User: Here is a minibinder for an NttA domain-containing protein from Betaproteobacteria. How does it sit?

Target: MHPLLKTLFGVVLTLTFGPAFAGTEGTKGCDAGKREWVEYIQDNLPFLFCDVDSPFVKCADVSPIQCRKIASAAATECLAKLDQTIPPLLNRTEAGDRGEAVGDCMGGKMFKAIKLREDKDPGCAGML

Starting binder: SREELLKRLEEVIKRIRGPAAAPYRQAAAYLRGSGDIESMESYFERLSQFWPEEFEEIMSILREIAAAEER

Advisor: Mainly through its second and third helices. Binder Gln26, Tyr30, Tyr43 and Phe50 lie along a largely nonpolar target surface that includes Leu48, Phe49 and Pro55, while binder arginines pair with acidic residues nearby. All structures and outcomes here are computed, not measured. Each step mutates the reference, the best binder so far.

User: The first step is G18E, P52K and E53Q. Gly18 hydrogen-bonds to target Gly96 through the backbone, Pro52 touches target Thr24, and Glu53 sits near target Glu25. Is binding lost?

Advisor: Yes, predicted binding falls sharply, and no reliable pose emerges. Glu18 may crowd the backbone contact or repel target Glu100, but the mutations can't be separated.

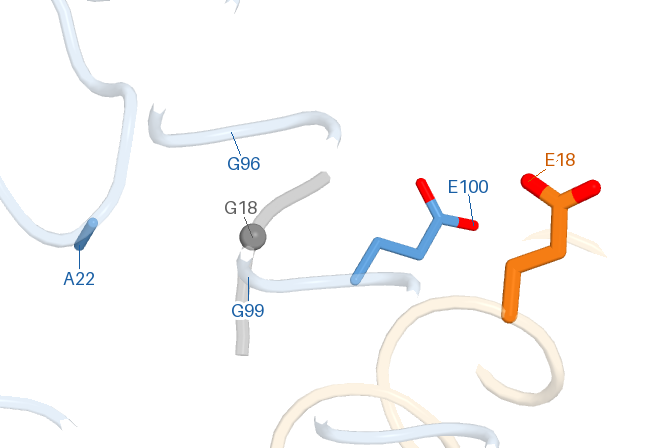
G18E overlaid on the reference pose near target Gly96 and Glu100, with the old side chain gray, the new orange and the target blue. Dashes in these pictures mark polar contacts in a single prediction; the text counts only contacts that most of the models share.

User: Ser39 rests against target Asp53. Assess whether S39A damages binding.

Advisor: It doesn't; predicted binding improves. Ala39 touches both Asp53 and target Lys58, perhaps because a methyl fits more comfortably than a hydroxyl and favors the helix. This becomes the reference.

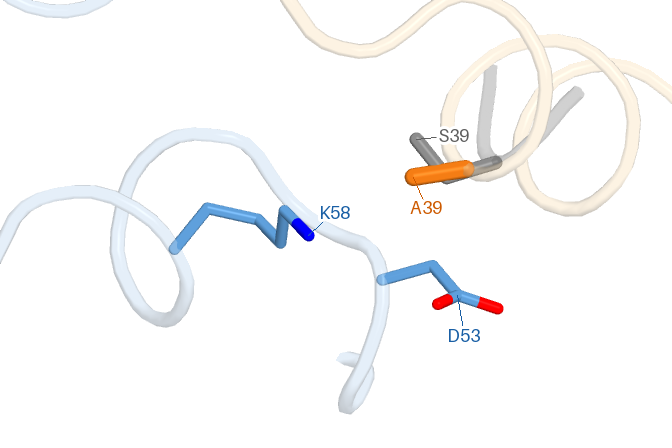
S39A beside target Asp53 and Lys58.

User: Next are S34P, D36I and M40K. Ser34 grazes target Pro122 and Gly123, Asp36 pairs with Lys58, and Met40 touches Pro55. Gain or loss?

Advisor: Seemingly a large loss in the prediction. Pro34 reaches target Ala125, but positions 36 and 40 disengage and binder Gly33 loses its backbone hydrogen bond. The missing salt bridge and a stiffer loop may both contribute.

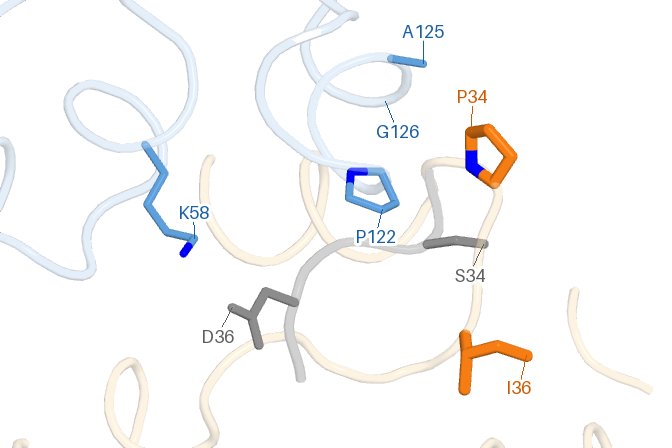
S34P and D36I near target Lys58, Pro122 and Ala125.

User: Ala22 touches target Gly103, Arg25 pairs with Asp104, and Tyr43 hydrogen-bonds to Leu48's backbone. Is binding lost with A22D, R25E and Y43F?

Advisor: Yes, predicted binding drops steeply, with no dependable pose. Two new acids probably clash with an already acidic patch, and phenylalanine lacks the bonding hydroxyl.

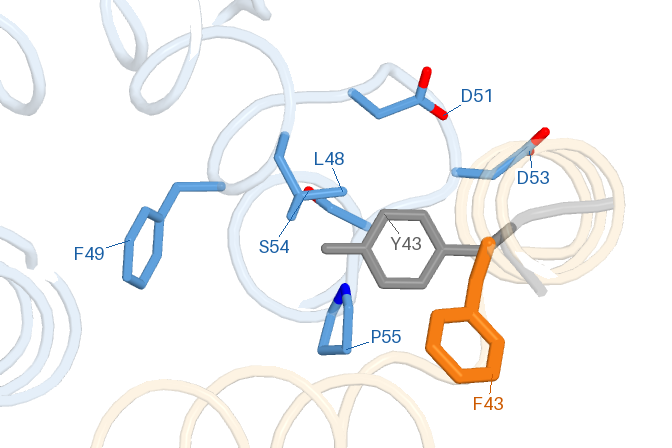
Y43F overlaid on the reference pose by target Leu48, Asp51 and Pro55.

User: Assess whether P23E, Y30E and M40R damage binding. Pro23 touches target Leu48 and Phe49, Met40 touches Pro55, and Tyr30 lies among Pro55, Lys58, Cys59 and Met127 while hydrogen-bonding to Asp121.

Advisor: They do; predicted binding suffers badly and the placement becomes uncertain. Charging three largely nonpolar contacts is the likely cause.

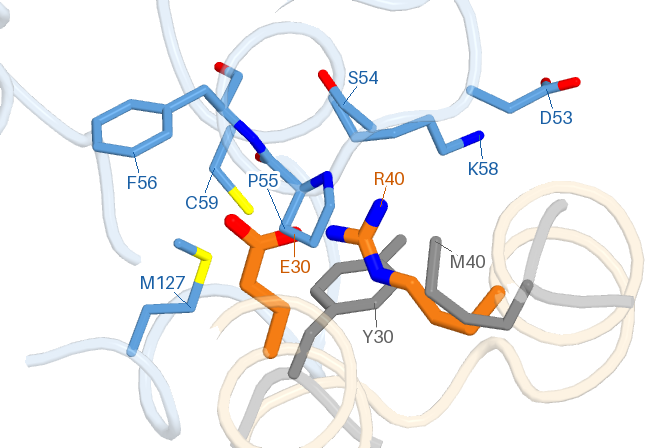
Y30E and M40R overlaid on the reference pose near target Pro55, Lys58 and Met127.

User: Ala20 brushes target Leu48, Gln26 meets Phe49, Phe56 and Phe111, and Glu45 has no lasting contact. Are A20V, Q26Y and E45S a gain or a loss?

Advisor: Seemingly a predicted gain, and all three carry forward. Val20 settles against Leu48, Tyr26 meets Phe49, Phe56, Gly107 and Met127, and Ser45 stays clear. Larger, more hydrophobic side chains plausibly suit this surface, though no mutation is tested alone.

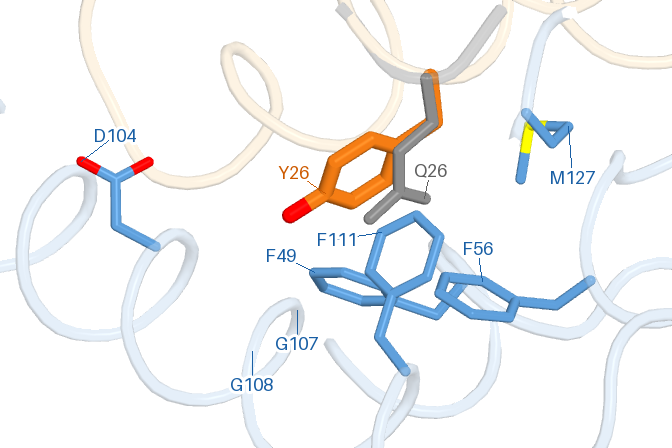
Q26Y among target Phe49, Phe56, Gly107 and Met127.

User: Is binding lost with A22I, P23R and Y43N? Ala22 meets target Gly103, Pro23 meets Leu48 and Phe49, and Tyr43 spans Asp51 to Pro55.

Advisor: Yes, predicted binding declines greatly. Ile22 touches Phe49 and Arg23 pairs with Asp51, but Asn43 hardly reaches the target and binder Tyr26 leaves Phe49. The new salt bridge apparently can't replace the aromatic packing.

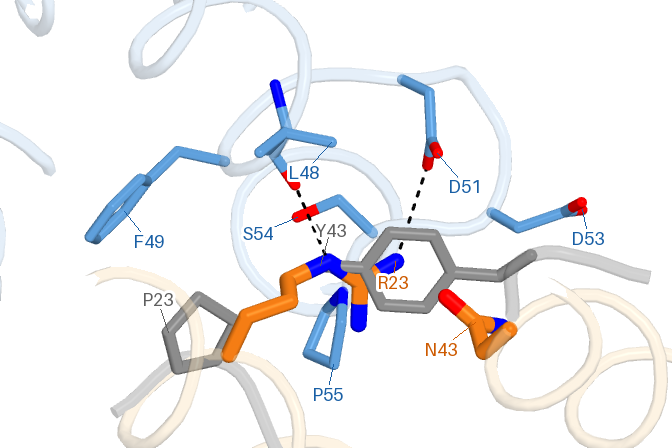
P23R and Y43N near target Leu48, Phe49 and Asp51.

User: Arg17 pairs with target Asp97 and Glu100, Ala29 skims Met127, and Met40 touches Pro55. Assess whether R17K, A29E and M40I do damage.

Advisor: They do; predicted binding suffers. Glu29 rests on Met127 and Ile40 keeps Pro55, but Lys17 forms neither salt bridge. Arginine's broader charged head may be needed to span both acids.

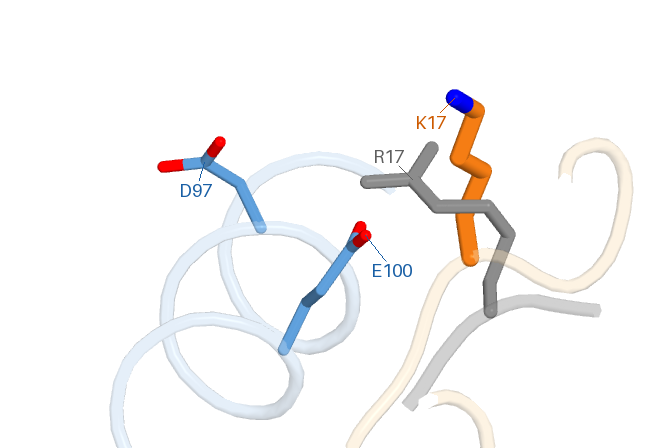
R17K beside target Asp97 and Glu100.

User: What about Y30R alone, replacing the ring that sits between target Pro55 and Met127 and bonds to Asp121? Gain or loss?

Advisor: A large predicted loss, leaving no trustworthy pose. This isolates position 30. Since the earlier glutamate variant also fares poorly, the site probably wants a neutral ring over either charge.

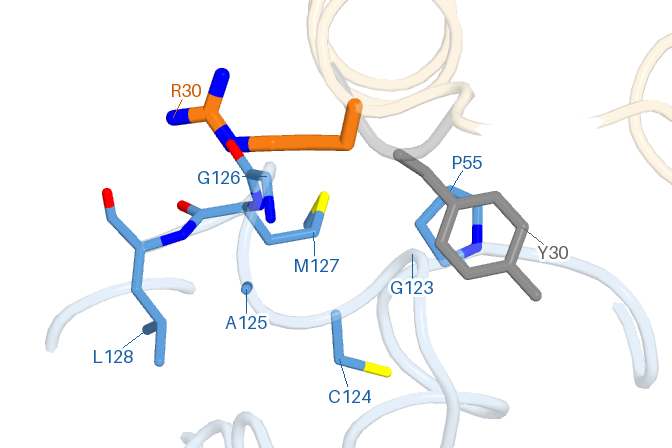
Y30R overlaid on the reference pose near target Pro55, Gly123 and Met127.

User: Tyr26 meets target Phe49 and Phe56, Tyr43 bonds to Leu48's backbone, and Gln49 has no stable contact. Is binding lost with Y26L, Y43F and Q49E?

Advisor: Yes, predicted binding declines. Leu26 keeps Phe56 but loses Phe49, Phe43 keeps its packing without the hydrogen bond, and Glu49 stays clear. Either lost tyrosine could explain it.

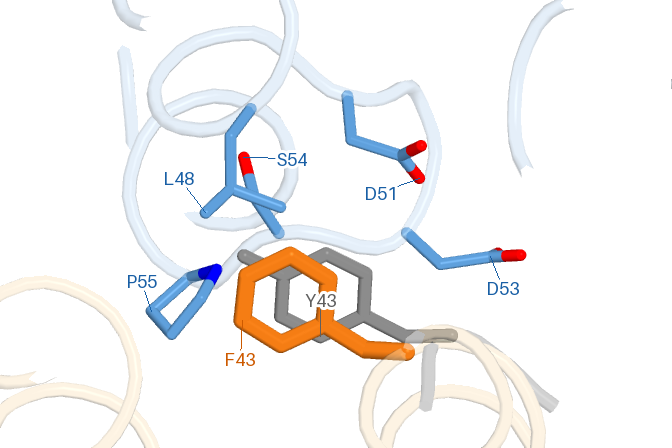
Y43F by target Leu48 and Pro55, with the old binder overlaid on the new pose.

User: Assess whether Y24F, S34G and E70R damage binding. Only Ser34 touches the target, lightly, at Pro122 and Gly123.

Advisor: They don't; predicted binding improves, making this the reference. The new residues add no contacts and a few vanish elsewhere, so the interface doesn't explain it. Glycine may ease the loop's turn.

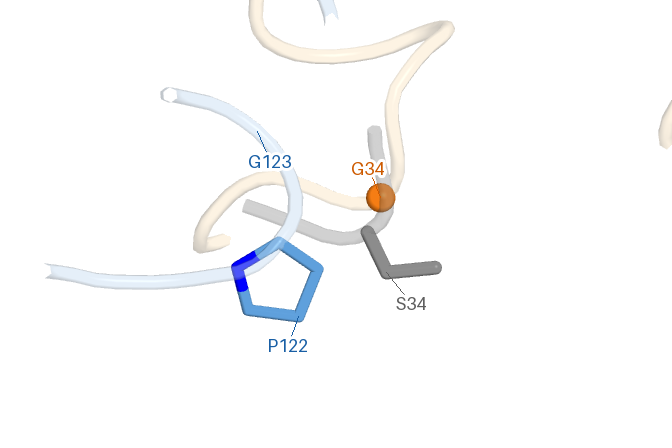
S34G beside target Pro122 and Gly123.

User: Pro23 touches target Phe49, Ala27 grazes Pro55, and Leu47 rests on Leu48. Gain or loss for P23I, A27E and L47N?

Advisor: Seemingly a predicted loss. Ile23 adds Leu48, Glu27 presses on Pro55 and Asn47 bonds to Asp51, but binder Val20, Tyr26 and Tyr43 each lose a nonpolar contact. The added bulk may displace them.

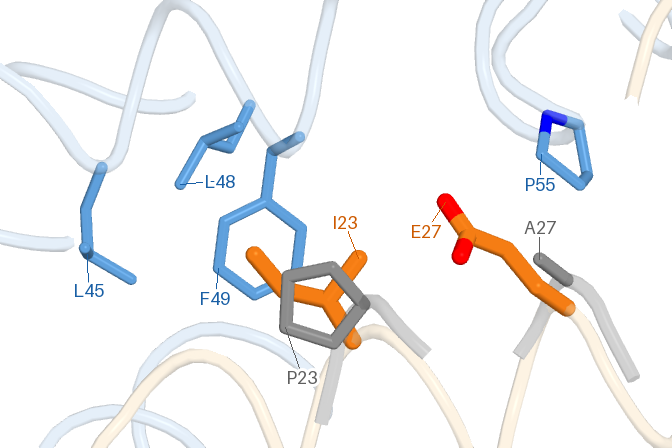
P23I and A27E near target Leu48, Phe49 and Pro55.

User: Is binding lost with A27G, W51A and A68E? Ala27 skims target Pro55, and the others make no regular contact.

Advisor: No, it's predicted to be preserved, and the reference stands. Gly27 still skims Pro55 and the others stay clear, so even the large Trp51 looks dispensable for binding.

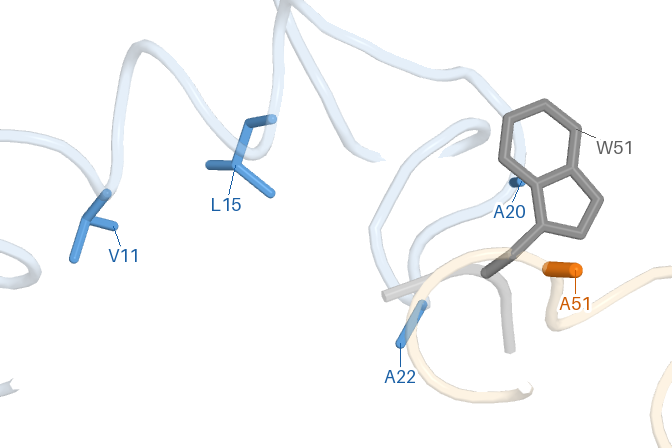
W51A near target Val11 and Leu15.

User: Binder Phe55 has no consistent target contact. Assess whether F55K damages binding.

Advisor: It doesn't; predicted binding is stable. Lys55 also stays off the target, which probably explains the indifference. The reference keeps Phe55.

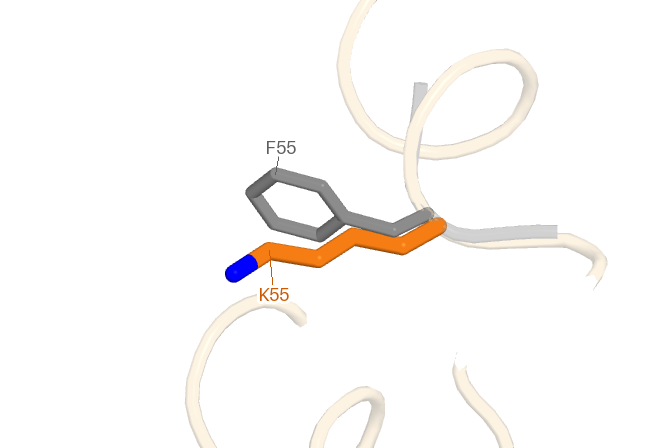
F55K, with no target residue close enough to draw.

User: Gly18 bonds to target Gly96, Gly35 brushes Asp121 and Gly123, and Trp51 stays clear. Are G18L, G35S and W51I a gain or a loss?

Advisor: A loss, by the prediction. Ser35 bonds to Gly123's backbone and Ile51 stays clear, but Leu18 loses the Gly96 bond and binder Arg17 releases Glu100. A side chain at 18 may push this loop away.

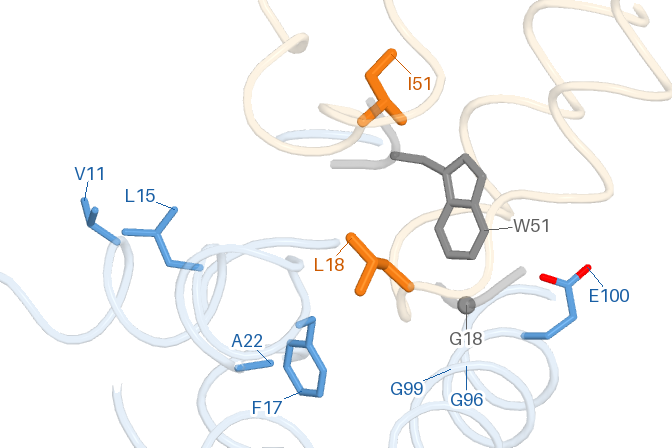
G18L and W51I near target Gly96, Glu100 and Leu15.

User: Pro19 nestles against target Ile41, Leu45 and Gly99, Gly34 grazes Pro122, and Arg46 pairs with Asp51 and Asp53. Is binding lost with P19K, G34L and R46Y?

Advisor: Yes, predicted binding falls heavily, with no convincing pose. Lysine probably suits that nonpolar niche poorly, and tyrosine can't form Arg46's salt bridges.

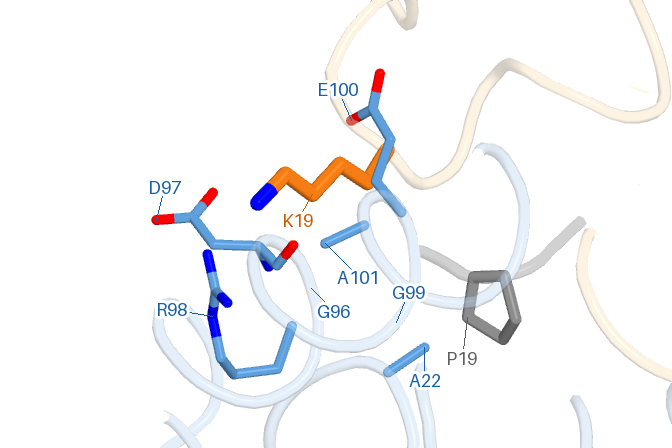
P19K overlaid on the reference pose near target Gly96, Gly99 and Glu100.

User: Assess whether R17E, G18A and F50W do damage. Arg17 pairs with target Asp97 and Glu100, Gly18 bonds to Gly96, and Phe50 covers Tyr40, Asn44 and Leu48.

Advisor: They do; predicted binding suffers severely. Trp50 keeps those contacts, but the salt bridges and backbone bond disappear. Charge repulsion is likely, and even alanine may crowd position 18.

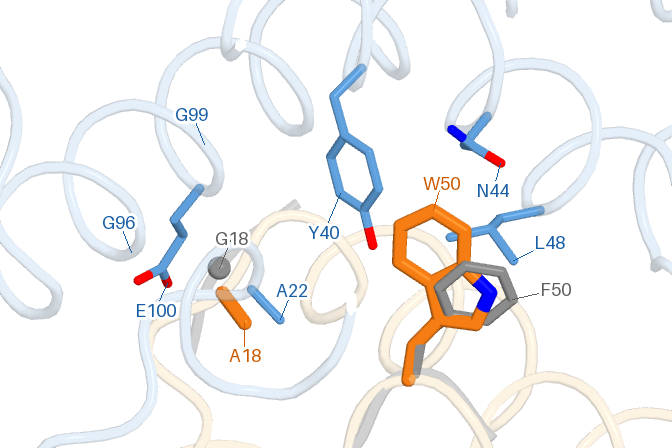
F50W and G18A near target Tyr40, Leu48 and Gly96.

User: Gly34 and Gly35 skim the target around Gly123, and Gln49 grazes target Leu8. Gain or loss for G34W, G35H and Q49Y?

Advisor: Seemingly a large predicted loss. Trp34 lies on Asp121 and Pro122, while His35 and Tyr49 find no partner. Binder Ala39, Tyr43 and Arg46 each lose a contact, suggesting that a bulkier loop shifts the third helix.

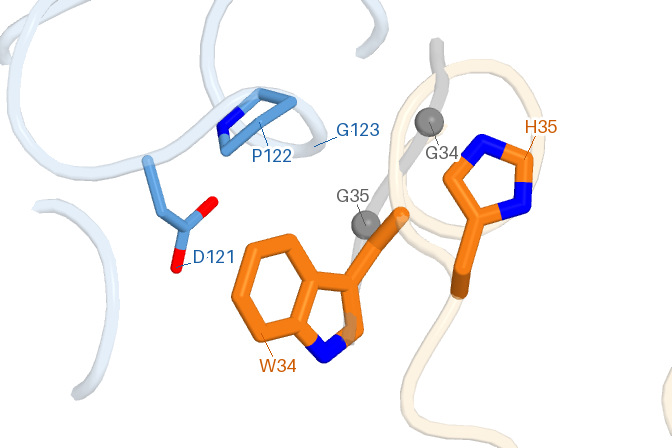
G34W and G35H beside target Asp121, Pro122 and Gly123.

User: Which design is best overall, and what does this target want?

Advisor: The best carries A20V, Y24F, Q26Y, S34G, S39A, E45S and E70R, and is predicted to bind far better than the start.

Final binder: SREELLKRLEEVIKRIRGPVAAPFRYAAAYLRGGGDIEAMESYFSRLSQFWPEEFEEIMSILREIAAAERR

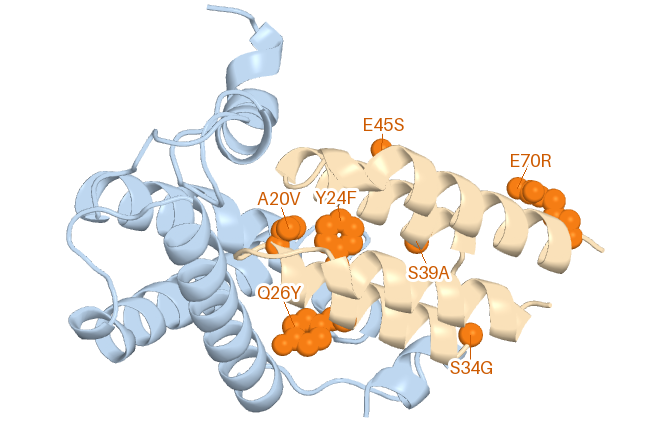
The final complex, target pale blue and binder pale orange, with mutated side chains as orange spheres.

The predictions favor binder tyrosines at 26, 30 and 43, for packing against the target's Phe49, Phe56 and Pro55 region and, at 30 and 43, for hydrogen bonds. Nonpolar Pro19, Val20, Pro23, Leu47 and Phe50 cover the neighboring surface around target Leu45 and Leu48. Arginines at 17, 25 and 46 meet the target's acids, and Asp36 meets its Lys58. Small residues are favored at 18, 34 and 39.

The predictions disfavor charges at nonpolar contacts, acids facing acids, and bulk in the two contacting loops, while positions 51, 55 and 68 appear tolerant. Only S39A, Y30R and F55K are tested singly, so the other preferences are inferred from grouped mutations.